# A nanobody against archaeal Rpo4, substitution by substitution

How do you grip a surface where greasy side chains sit among charges of both signs? That was the problem posed by this site on Rpo4, a subunit of archaeal DNA-directed RNA polymerase. Its helices and loops offered leucines and aromatic rings to cover, but also polar groups that are costly to bury without a partner.

The target sequence: MIGKRVLSQEPVTLAEVKELTEAREKEGELTYEQTLTMDYCNKFAKLDKKKAEELIAEVEGLEKLSRRHAISLSDLLPSNADEIKLLFSKEHFVLSDEEISKLLDIVGKYKG

The starting nanobody: EVQLVESGGGLVQAGGSLRLSCVASGITIGNNFLAWYRQPPGNERDWVATIHGGNTDYADSVKGRFTVSRDNAKNTLYLQMNSLEPEDTATYYCWDVNYGIWGQGTLVTVSS

Modelled complex:
Amino acid sequence: MIGKRVLSQEPVTLAEVKELTEAREKEGELTYEQTLTMDYCNKFAKLDKKKAEELIAEVEGLEKLSRRHAISLSDLLPSNADEIKLLFSKEHFVLSDEEISKLLDIVGKYKG
Amino acid sequence: EVQLVESGGGLVQAGGSLRLSCVASGITIGNNFLAWYRQPPGNERDWVATIHGGNTDYADSVKGRFTVSRDNAKNTLYLQMNSLEPEDTATYYCWDVNYGIWGQGTLVTVSS
Repeated sequence: MIGKRVLSQEPVTLAEVKELTEAREKEGELTYEQTLTMDYCNKFAKLDKKKAEELIAEVEGLEKLSRRHAISLSDLLPSNADEIKLLFSKEHFVLSDEEISKLLDIVGKYKG
Repeated sequence: EVQLVESGGGLVQAGGSLRLSCVASGITIGNNFLAWYRQPPGNERDWVATIHGGNTDYADSVKGRFTVSRDNAKNTLYLQMNSLEPEDTATYYCWDVNYGIWGQGTLVTVSS
């Protein structure tokens, strides 16, 4: 699997992409595309993998949300209700004000 | 087979418009971090635009002229390029950050 164009058969957080790319760098020289990947994730990944996984576990505790929703929250770390509403605006469900507040509380534990 | 395939590039006069497409197969783009990059001849590949959920962001050089969007039903990412300038001449690449996969690129040439 390592050395294929796809890092994983499932989507992963930016934090995991960063960690996988750093591990590959320790094994040898990165390709041009891998270098661009590392540069992007260094700039935009907001959490380390451990914290991203903790956030994902908390979000998956909510009935309406799945791993892909949790990944999006980990990568974005929304600051307010409007950002959460925009993030999920194309979903088949609508989050209540209470659910949004709970998500902001969860995400807020990881902003720092 | 997992791949991203760009199309829609070509030769266009300054002031003209093009719409690039990036069709994904073997993965579902969903709400992933999706980006357009471009590589001018003889230069580095530079970030152009990102879409994640309902959020978009653009390089200063293309703000107001380029629009990134996606159609999840067609599993396709788009870049609408208006008011093209010779400096926009580049190979344009799409990238799904969460899967770590790049497309092969499509050449855009803007003549004066």

All the structures and binding outcomes here were computed, with no affinity measurements behind them. Numbering runs sequentially along each chain, without an antibody numbering scheme.

At the start, the binder's framework met the target's Tyr32, Glu33 and Leu36. Its CDR1 loop reached target Leu14, Tyr40 and Asp75, while CDR3 ran along the target's N-terminal stretch. Each variant changed the binder, beginning from the best design so far.

## p.Asn32Leu + p.Phe33Met

Versus the starting design, p.Asn32Leu + p.Phe33Met was predicted to bind far better. In CDR1, Asn32 had only grazed target Pro11, whereas leucine rested against target Arg68, whose long stem suits a hydrocarbon neighbor. Methionine kept the phenylalanine's contacts with target Leu14 and Tyr40, though not Asp75. We could not divide the credit, and both substitutions were carried forward.

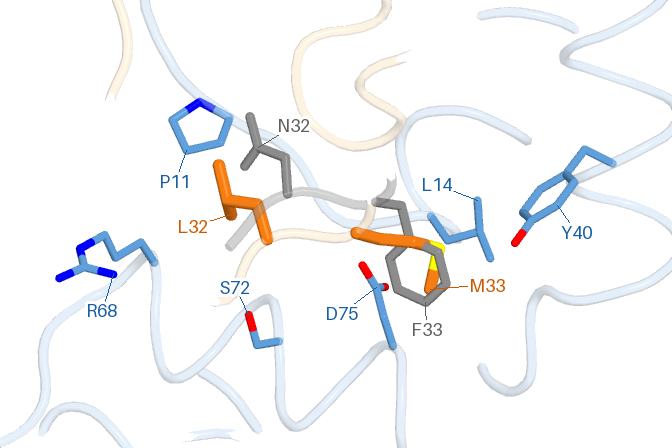
Binder p.Asn32Leu + p.Phe33Met near target Leu14, Tyr40 and Arg68, with old side chains gray, new ones orange and target residues blue. Here and below, any dashes link polar atoms that lie close in one sampled model; only those that persist from model to model count as bonds in the text.

## p.Gly53Glu + p.Gly100Tyr

As for p.Gly53Glu + p.Gly100Tyr, predicted binding ended up far worse. Both glycines had made little contact. In CDR3, tyrosine reached target Ile2, Leu7, Val17 and Thr37. In CDR2, glutamate hydrogen-bonded to target Ser72 but approached the negative Glu91. Repulsion may have outweighed the added contacts, though the pair left that unsettled.

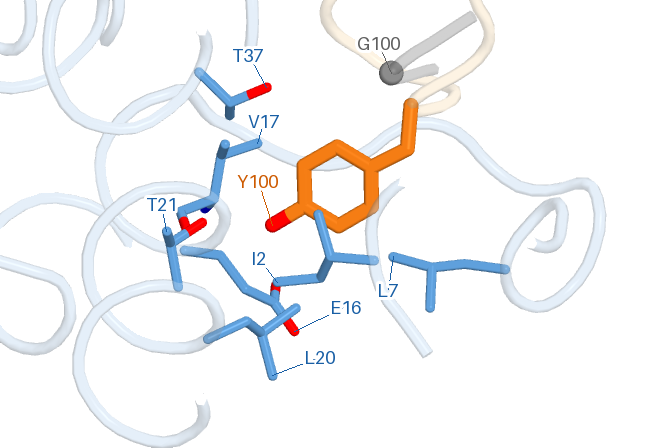
Binder p.Gly100Tyr near target Ile2, Leu7, Val17 and Thr37.

## p.Gly53Glu

The modeled complex suggested that p.Gly53Glu alone greatly loosened binding. So the glutamate was enough to do harm, even with a salt bridge to target Arg68. It again approached target Glu91 and bonded to Ser72, while binder Asn31 and His52 lost contacts. Perhaps this spot tolerated neither the charge nor the bulk.

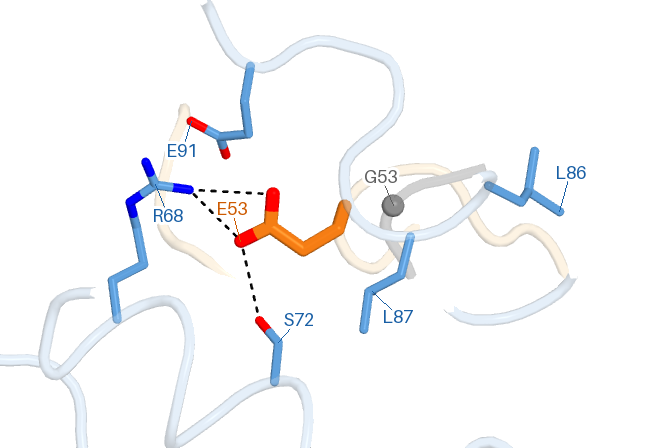
Binder p.Gly53Glu near target Arg68, Ser72 and Glu91.

## p.Tyr99Glu + p.Gly100Ala

Against the best design so far, p.Tyr99Glu + p.Gly100Ala was predicted to bind far worse. In CDR3, Tyr99 had lain along target Glu10 and Pro11; glutamate kept only the proline. Alanine, like glycine, just brushed target Leu7. Trading a ring for an acid beside an acidic stretch was a plausible cause, but alanine could have contributed.

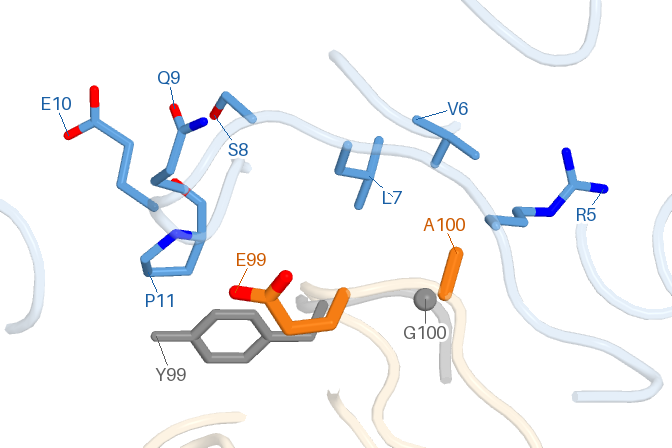
Binder p.Tyr99Glu + p.Gly100Ala near target Leu7, Glu10 and Pro11.

## p.Asn55Pro

With p.Asn55Pro, the binder was expected to bind about as well as before. This CDR2 asparagine had touched target Leu76 and Leu86 and hydrogen-bonded to the backbone of Glu83. Proline cannot donate that bond, but it nestled against target Leu86 and Leu87, and new CDR1 contacts may have compensated too. Asparagine stayed.

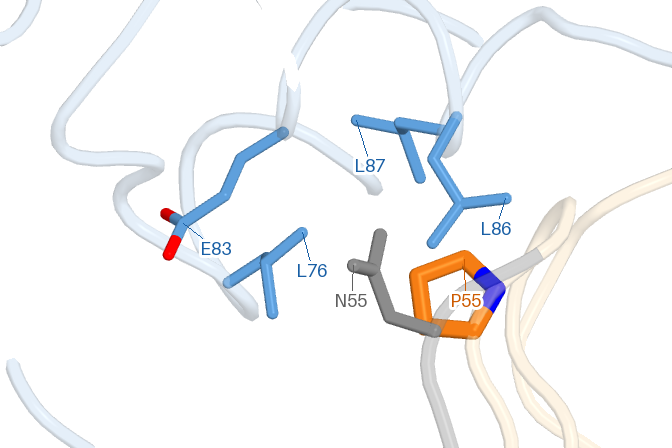
Binder p.Asn55Pro near target Leu76, Glu83, Leu86 and Leu87.

## p.Val97Leu + p.Tyr99Asn

The model suggested that p.Val97Leu + p.Tyr99Asn loosened binding. In CDR3, leucine added target Leu14 to valine's contact with Tyr40. Asparagine, however, gave up the tyrosine's hold on target Glu10 and Pro11 and scarcely met the target at all. The missing ring seemed the likelier culprit.

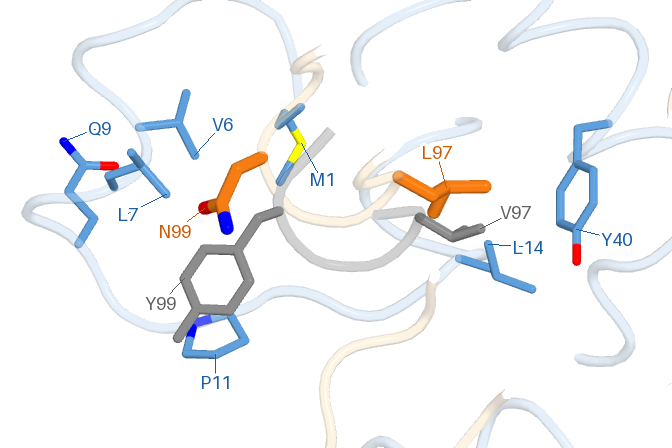
Binder p.Val97Leu + p.Tyr99Asn near target Pro11, Leu14 and Tyr40.

## p.Gly54Thr + p.Asn98Ser

Compared with the best design so far, p.Gly54Thr + p.Asn98Ser bound far worse in the prediction. In CDR3, Asn98 had used its side chain to hydrogen-bond to target Asp75 and the backbone of Val12. The shorter serine lost those bonds, keeping the backbone pairing with Val12. In CDR2, threonine replaced glycine's backbone bond to target Leu86 with a side-chain bond. Either change could have mattered.

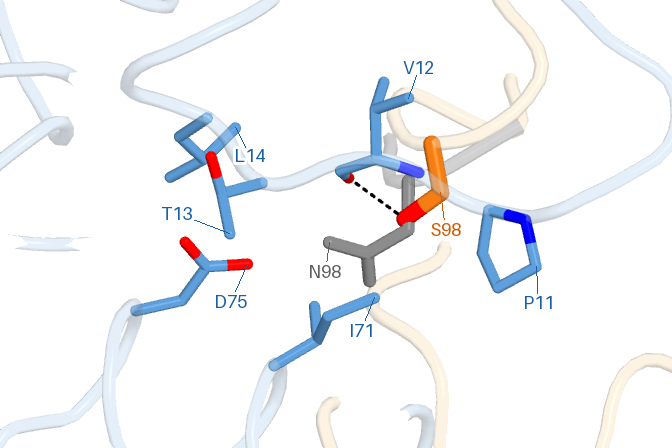
Binder p.Asn98Ser near target Pro11, Val12 and Asp75.

## p.Gly53Asp + p.Gly100Arg

As for p.Gly53Asp + p.Gly100Arg, computed binding ended up worse. Aspartate, like glycine, only skimmed target Leu86 and Leu87, while arginine reached the hydrophobic target Val17. Neither charge found a partner, and binder Gly54 lost its backbone bond to target Leu86. Both glycines remained.

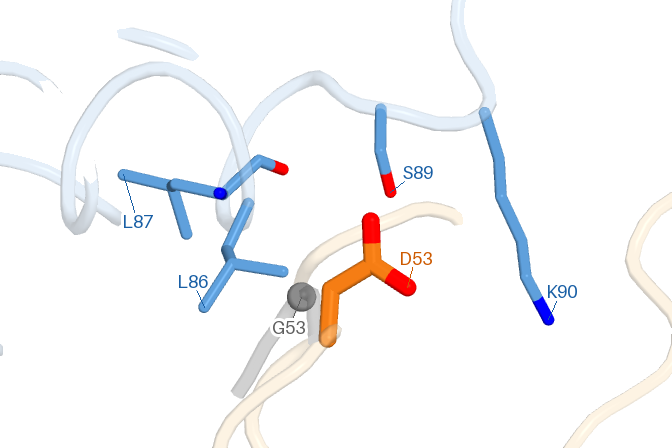
Binder p.Gly53Asp near target Leu86 and Leu87.

## p.Asn31Asp + p.Gly54Asp

The modeled complex suggested that p.Asn31Asp + p.Gly54Asp tightened binding. Asp54 preserved glycine's backbone bond to target Leu86, and added a hydrogen bond to Ser89 and a salt bridge to Lys90. In CDR1, Asp31 lost asparagine's side-chain bonds to target Arg68 and Ser72 and sat near the like-charged Glu91. That pointed to Asp54 as the helpful change, although neither was tried alone. Both were carried forward.

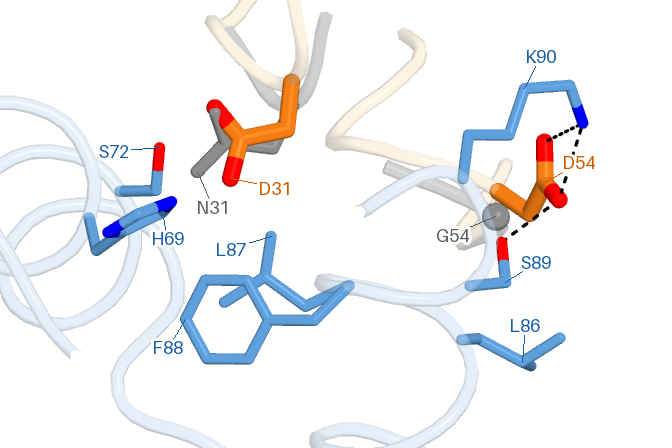
Binder p.Asn31Asp + p.Gly54Asp near target Ser72, Leu86, Ser89 and Lys90.

## p.Asn98Gln

Versus this updated design, p.Asn98Gln was predicted to bind far worse. Glutamine offers the same amide, one carbon farther out. It still bonded to the backbone of target Val12, but the backbone-to-backbone pairing and the bond to target Asp75 disappeared. Reach apparently mattered here as well as chemistry.

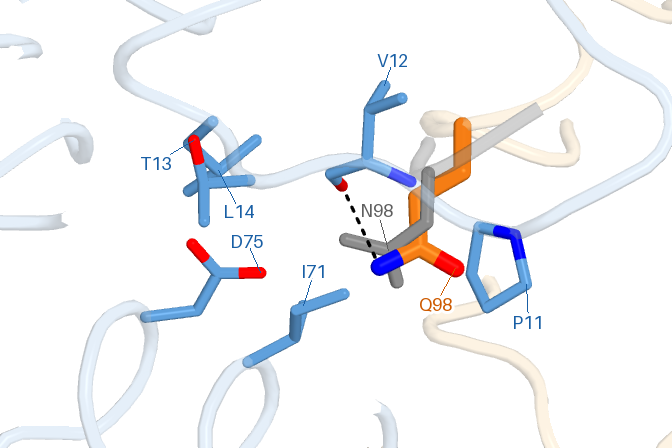
Binder p.Asn98Gln near target Val12 and Asp75.

## p.Leu32Lys + p.Asp54Tyr

With p.Leu32Lys + p.Asp54Tyr, expected binding ended up far worse. Where leucine had touched target Pro11 and Arg68, lysine brought a positive charge toward that arginine. Tyrosine leaned on target Leu86 and Lys90 but lost the aspartate's hydrogen bonds and salt bridge. Repulsion had appeared and attraction had vanished, and either might explain the result.

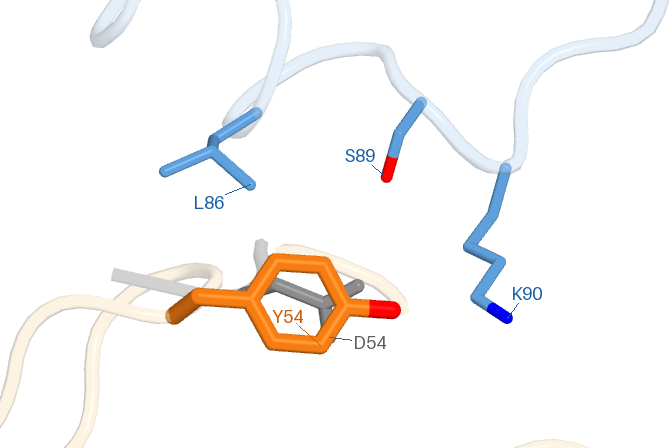
Binder p.Asp54Tyr near target Leu86, Ser89 and Lys90.

## p.Tyr99Thr

The model suggested that p.Tyr99Thr greatly loosened binding. Tyrosine had covered target Glu10 and Pro11, with a hydrogen bond to Arg68 and a backbone bond to Leu7. Threonine hardly engaged any of them. Here position 99 changed alone, and a hydroxyl without the ring's reach and surface seemed insufficient.

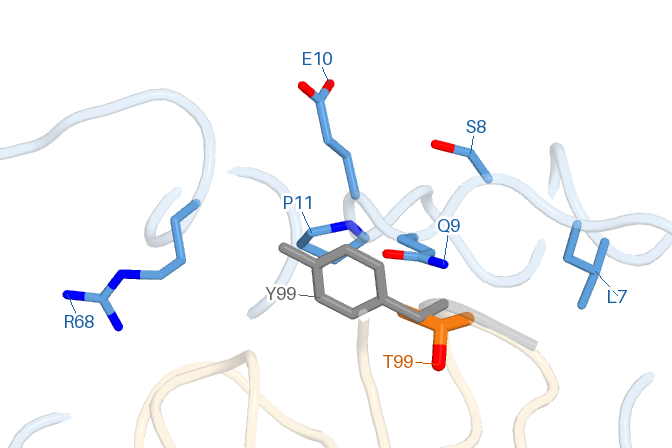
Binder p.Tyr99Thr near target Leu7, Glu10, Pro11 and Arg68.

## p.Asn98Glu + p.Tyr99Gln

Against the best design so far, p.Asn98Glu + p.Tyr99Gln was predicted to bind far worse. Glutamate formed a salt bridge with target Arg68, but lost the bonds to Val12 and faced Asp75 as a like charge. Glutamine swapped the tyrosine's contacts for one with target Gln9. The binder also shifted on the target, perhaps because neighboring anchors had gone together.

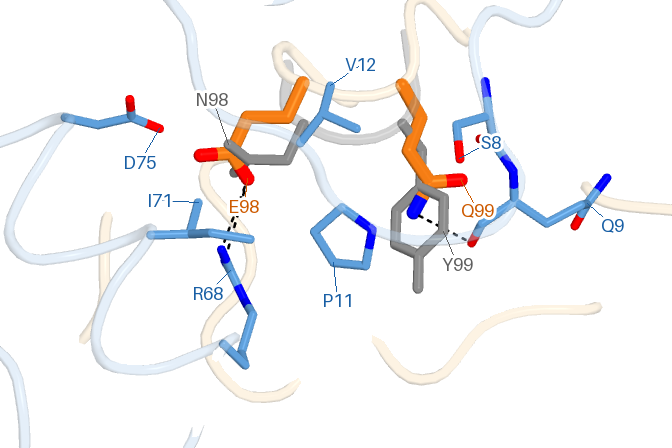
Binder p.Asn98Glu + p.Tyr99Gln near target Gln9, Val12, Arg68 and Asp75.

## p.His52Leu

As for p.His52Leu, predicted binding ended up better. This CDR2 histidine had touched target Asp75 and Leu76. Leucine kept both and added target Ser72 and Leu87. A branched, nonpolar side chain probably fitted the target's leucines more snugly than a polar ring. This substitution was carried forward.

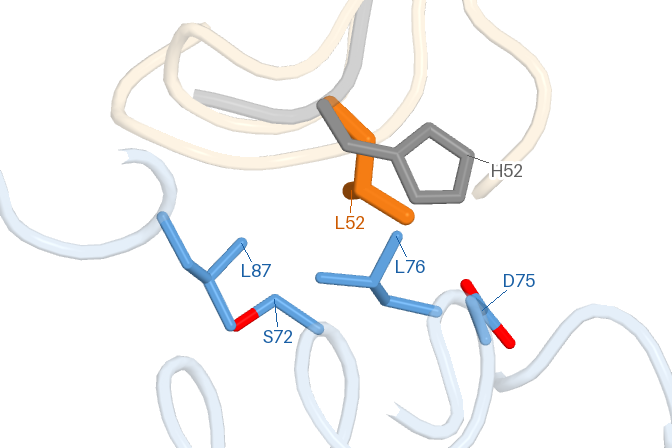
Binder p.His52Leu near target Ser72, Asp75, Leu76 and Leu87.

## p.Leu32Phe

The modeled complex suggested that p.Leu32Phe loosened binding. By now, Leu32 touched target Pro11, Arg68 and Ile71; phenylalanine retained only Pro11. Binder Thr28 and Tyr99 also lost their hydrogen bonds to target Arg68, which paired with binder Asp31 instead. The larger ring may have disturbed the arrangement around that arginine.

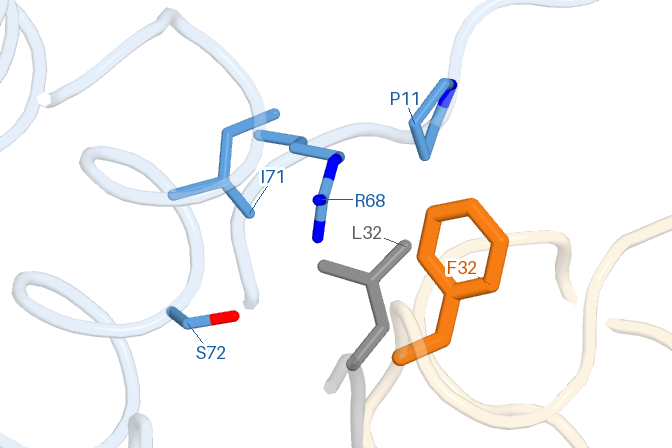
Binder p.Leu32Phe near target Pro11, Arg68 and Ile71.

## p.Asn98Tyr + p.Tyr99Val

Compared with the best design so far, p.Asn98Tyr + p.Tyr99Val bound worse in the prediction. Tyr98 kept a hydrogen bond to target Asp75 and reached Ile71, but abandoned Val12. Val99 touched target Val6 in place of Gln9, Glu10, Pro11 and Arg68. Moving the ring along the loop apparently could not replace what each position had supplied.

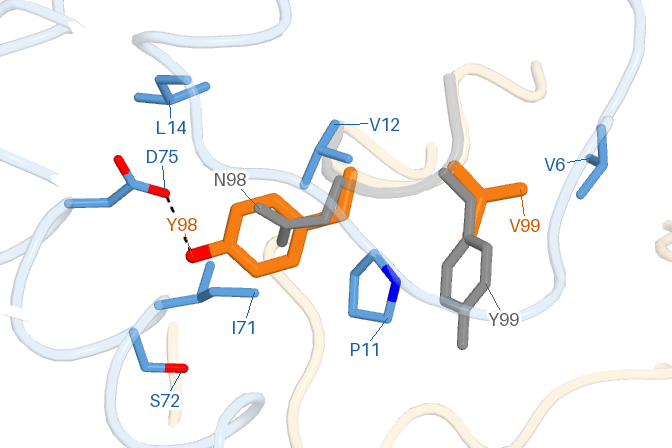
Binder p.Asn98Tyr + p.Tyr99Val near target Val6, Pro11, Val12 and Asp75.

## p.Met33Phe + p.Leu52Tyr

With p.Met33Phe + p.Leu52Tyr, computed binding ended up far worse. Phenylalanine met target Leu14, Tyr40 and Asp75, just as methionine did in this design. Tyrosine kept target Leu76 but lost Ser72, Asp75 and Leu87. That cast suspicion on the ring at position 52, without clearing the phenylalanine.

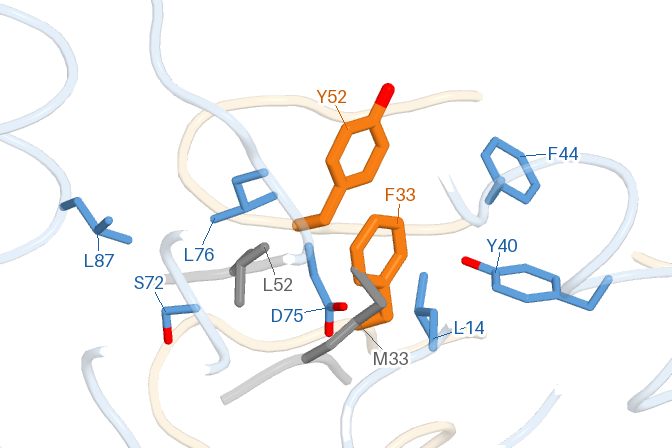
Binder p.Met33Phe + p.Leu52Tyr near target Leu14, Tyr40, Leu76 and Leu87.

## p.Asn55Arg + p.Tyr99Leu

The model suggested that p.Asn55Arg + p.Tyr99Leu greatly loosened binding. Arginine gained a salt bridge to target Glu83, giving up asparagine's bond to that backbone and its contact with Leu86. Leucine kept only target Pro11 among the tyrosine's partners. Given the threonine result, losing Tyr99 was a likely contributor.

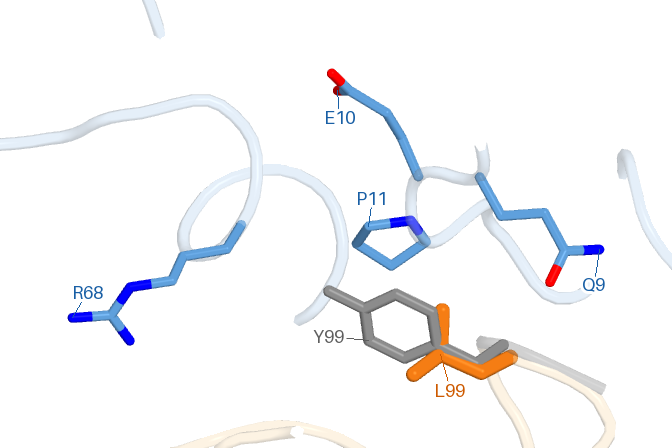
Binder p.Tyr99Leu near target Gln9, Glu10, Pro11 and Arg68.

## p.Leu32Gly

Versus the best design so far, p.Leu32Gly was predicted to bind about equally well. Yet glycine surrendered the contacts with target Pro11, Arg68 and Ile71, and binder Tyr99 lost its bond to that arginine. The contacts did not explain this tolerance, which cautioned against crediting leucine for the earlier gain. Leucine stayed.

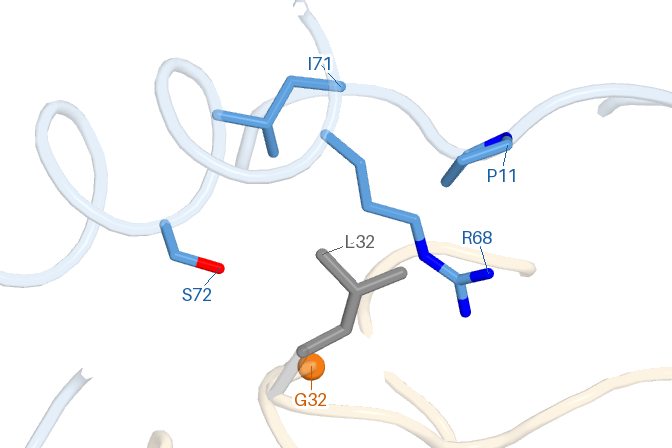
Binder p.Leu32Gly near target Pro11, Arg68 and Ile71.

## What this target wants from a binder

The best design overall carried p.Asn31Asp + p.Asn32Leu + p.Phe33Met + p.His52Leu + p.Gly54Asp. It was predicted to bind far better than the start, with a confidently modeled interface.

Its sequence: EVQLVESGGGLVQAGGSLRLSCVASGITIGDLMLAWYRQPPGNERDWVATILGDNTDYADSVKGRFTVSRDNAKNTLYLQMNSLEPEDTATYYCWDVNYGIWGQGTLVTVSS

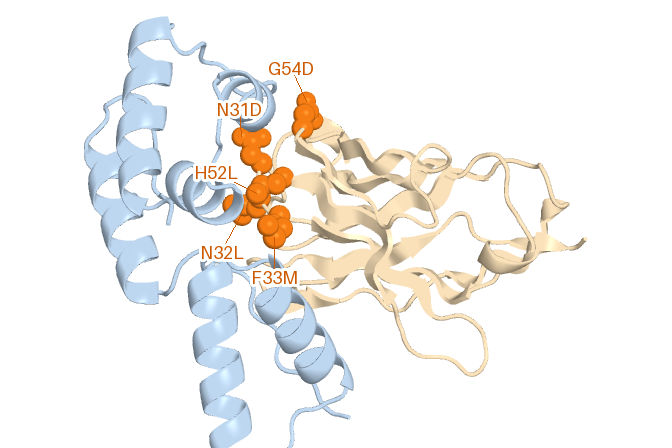
The final complex, with the target pale blue, the binder pale orange and the side chains that differ from the start as orange spheres.

In CDR3, the predictions favored Asn98, sized to bridge target Val12 and Asp75, and Tyr99, spread along target Gln9 to Pro11. Every variant replacing either fared worse. In CDR2, they favored the nonpolar Leu52 against target Leu76 and Leu87. The other favored residues arrived in pairs, so their individual value was less certain: Asp54 beside target Ser89 and Lys90, and the flexible Met33 against target Leu14 and Tyr40.

Binder Glu44, Arg45, Trp47, Trp95 and Trp102 held the target's helical surface from Tyr32 to Phe44, but were never varied. Binder position 55 tolerated proline, and position 32 tolerated glycine.

The predictions argued against an acid at binder position 53 and phenylalanine at 32. With less certainty, they disfavored lysine at 32, tyrosine at 52 or 54, and replacing Gly100. Above all, they favored preserving well-fitted hydrogen bonds and close packing, since a new salt bridge was often not enough to make up for losing them.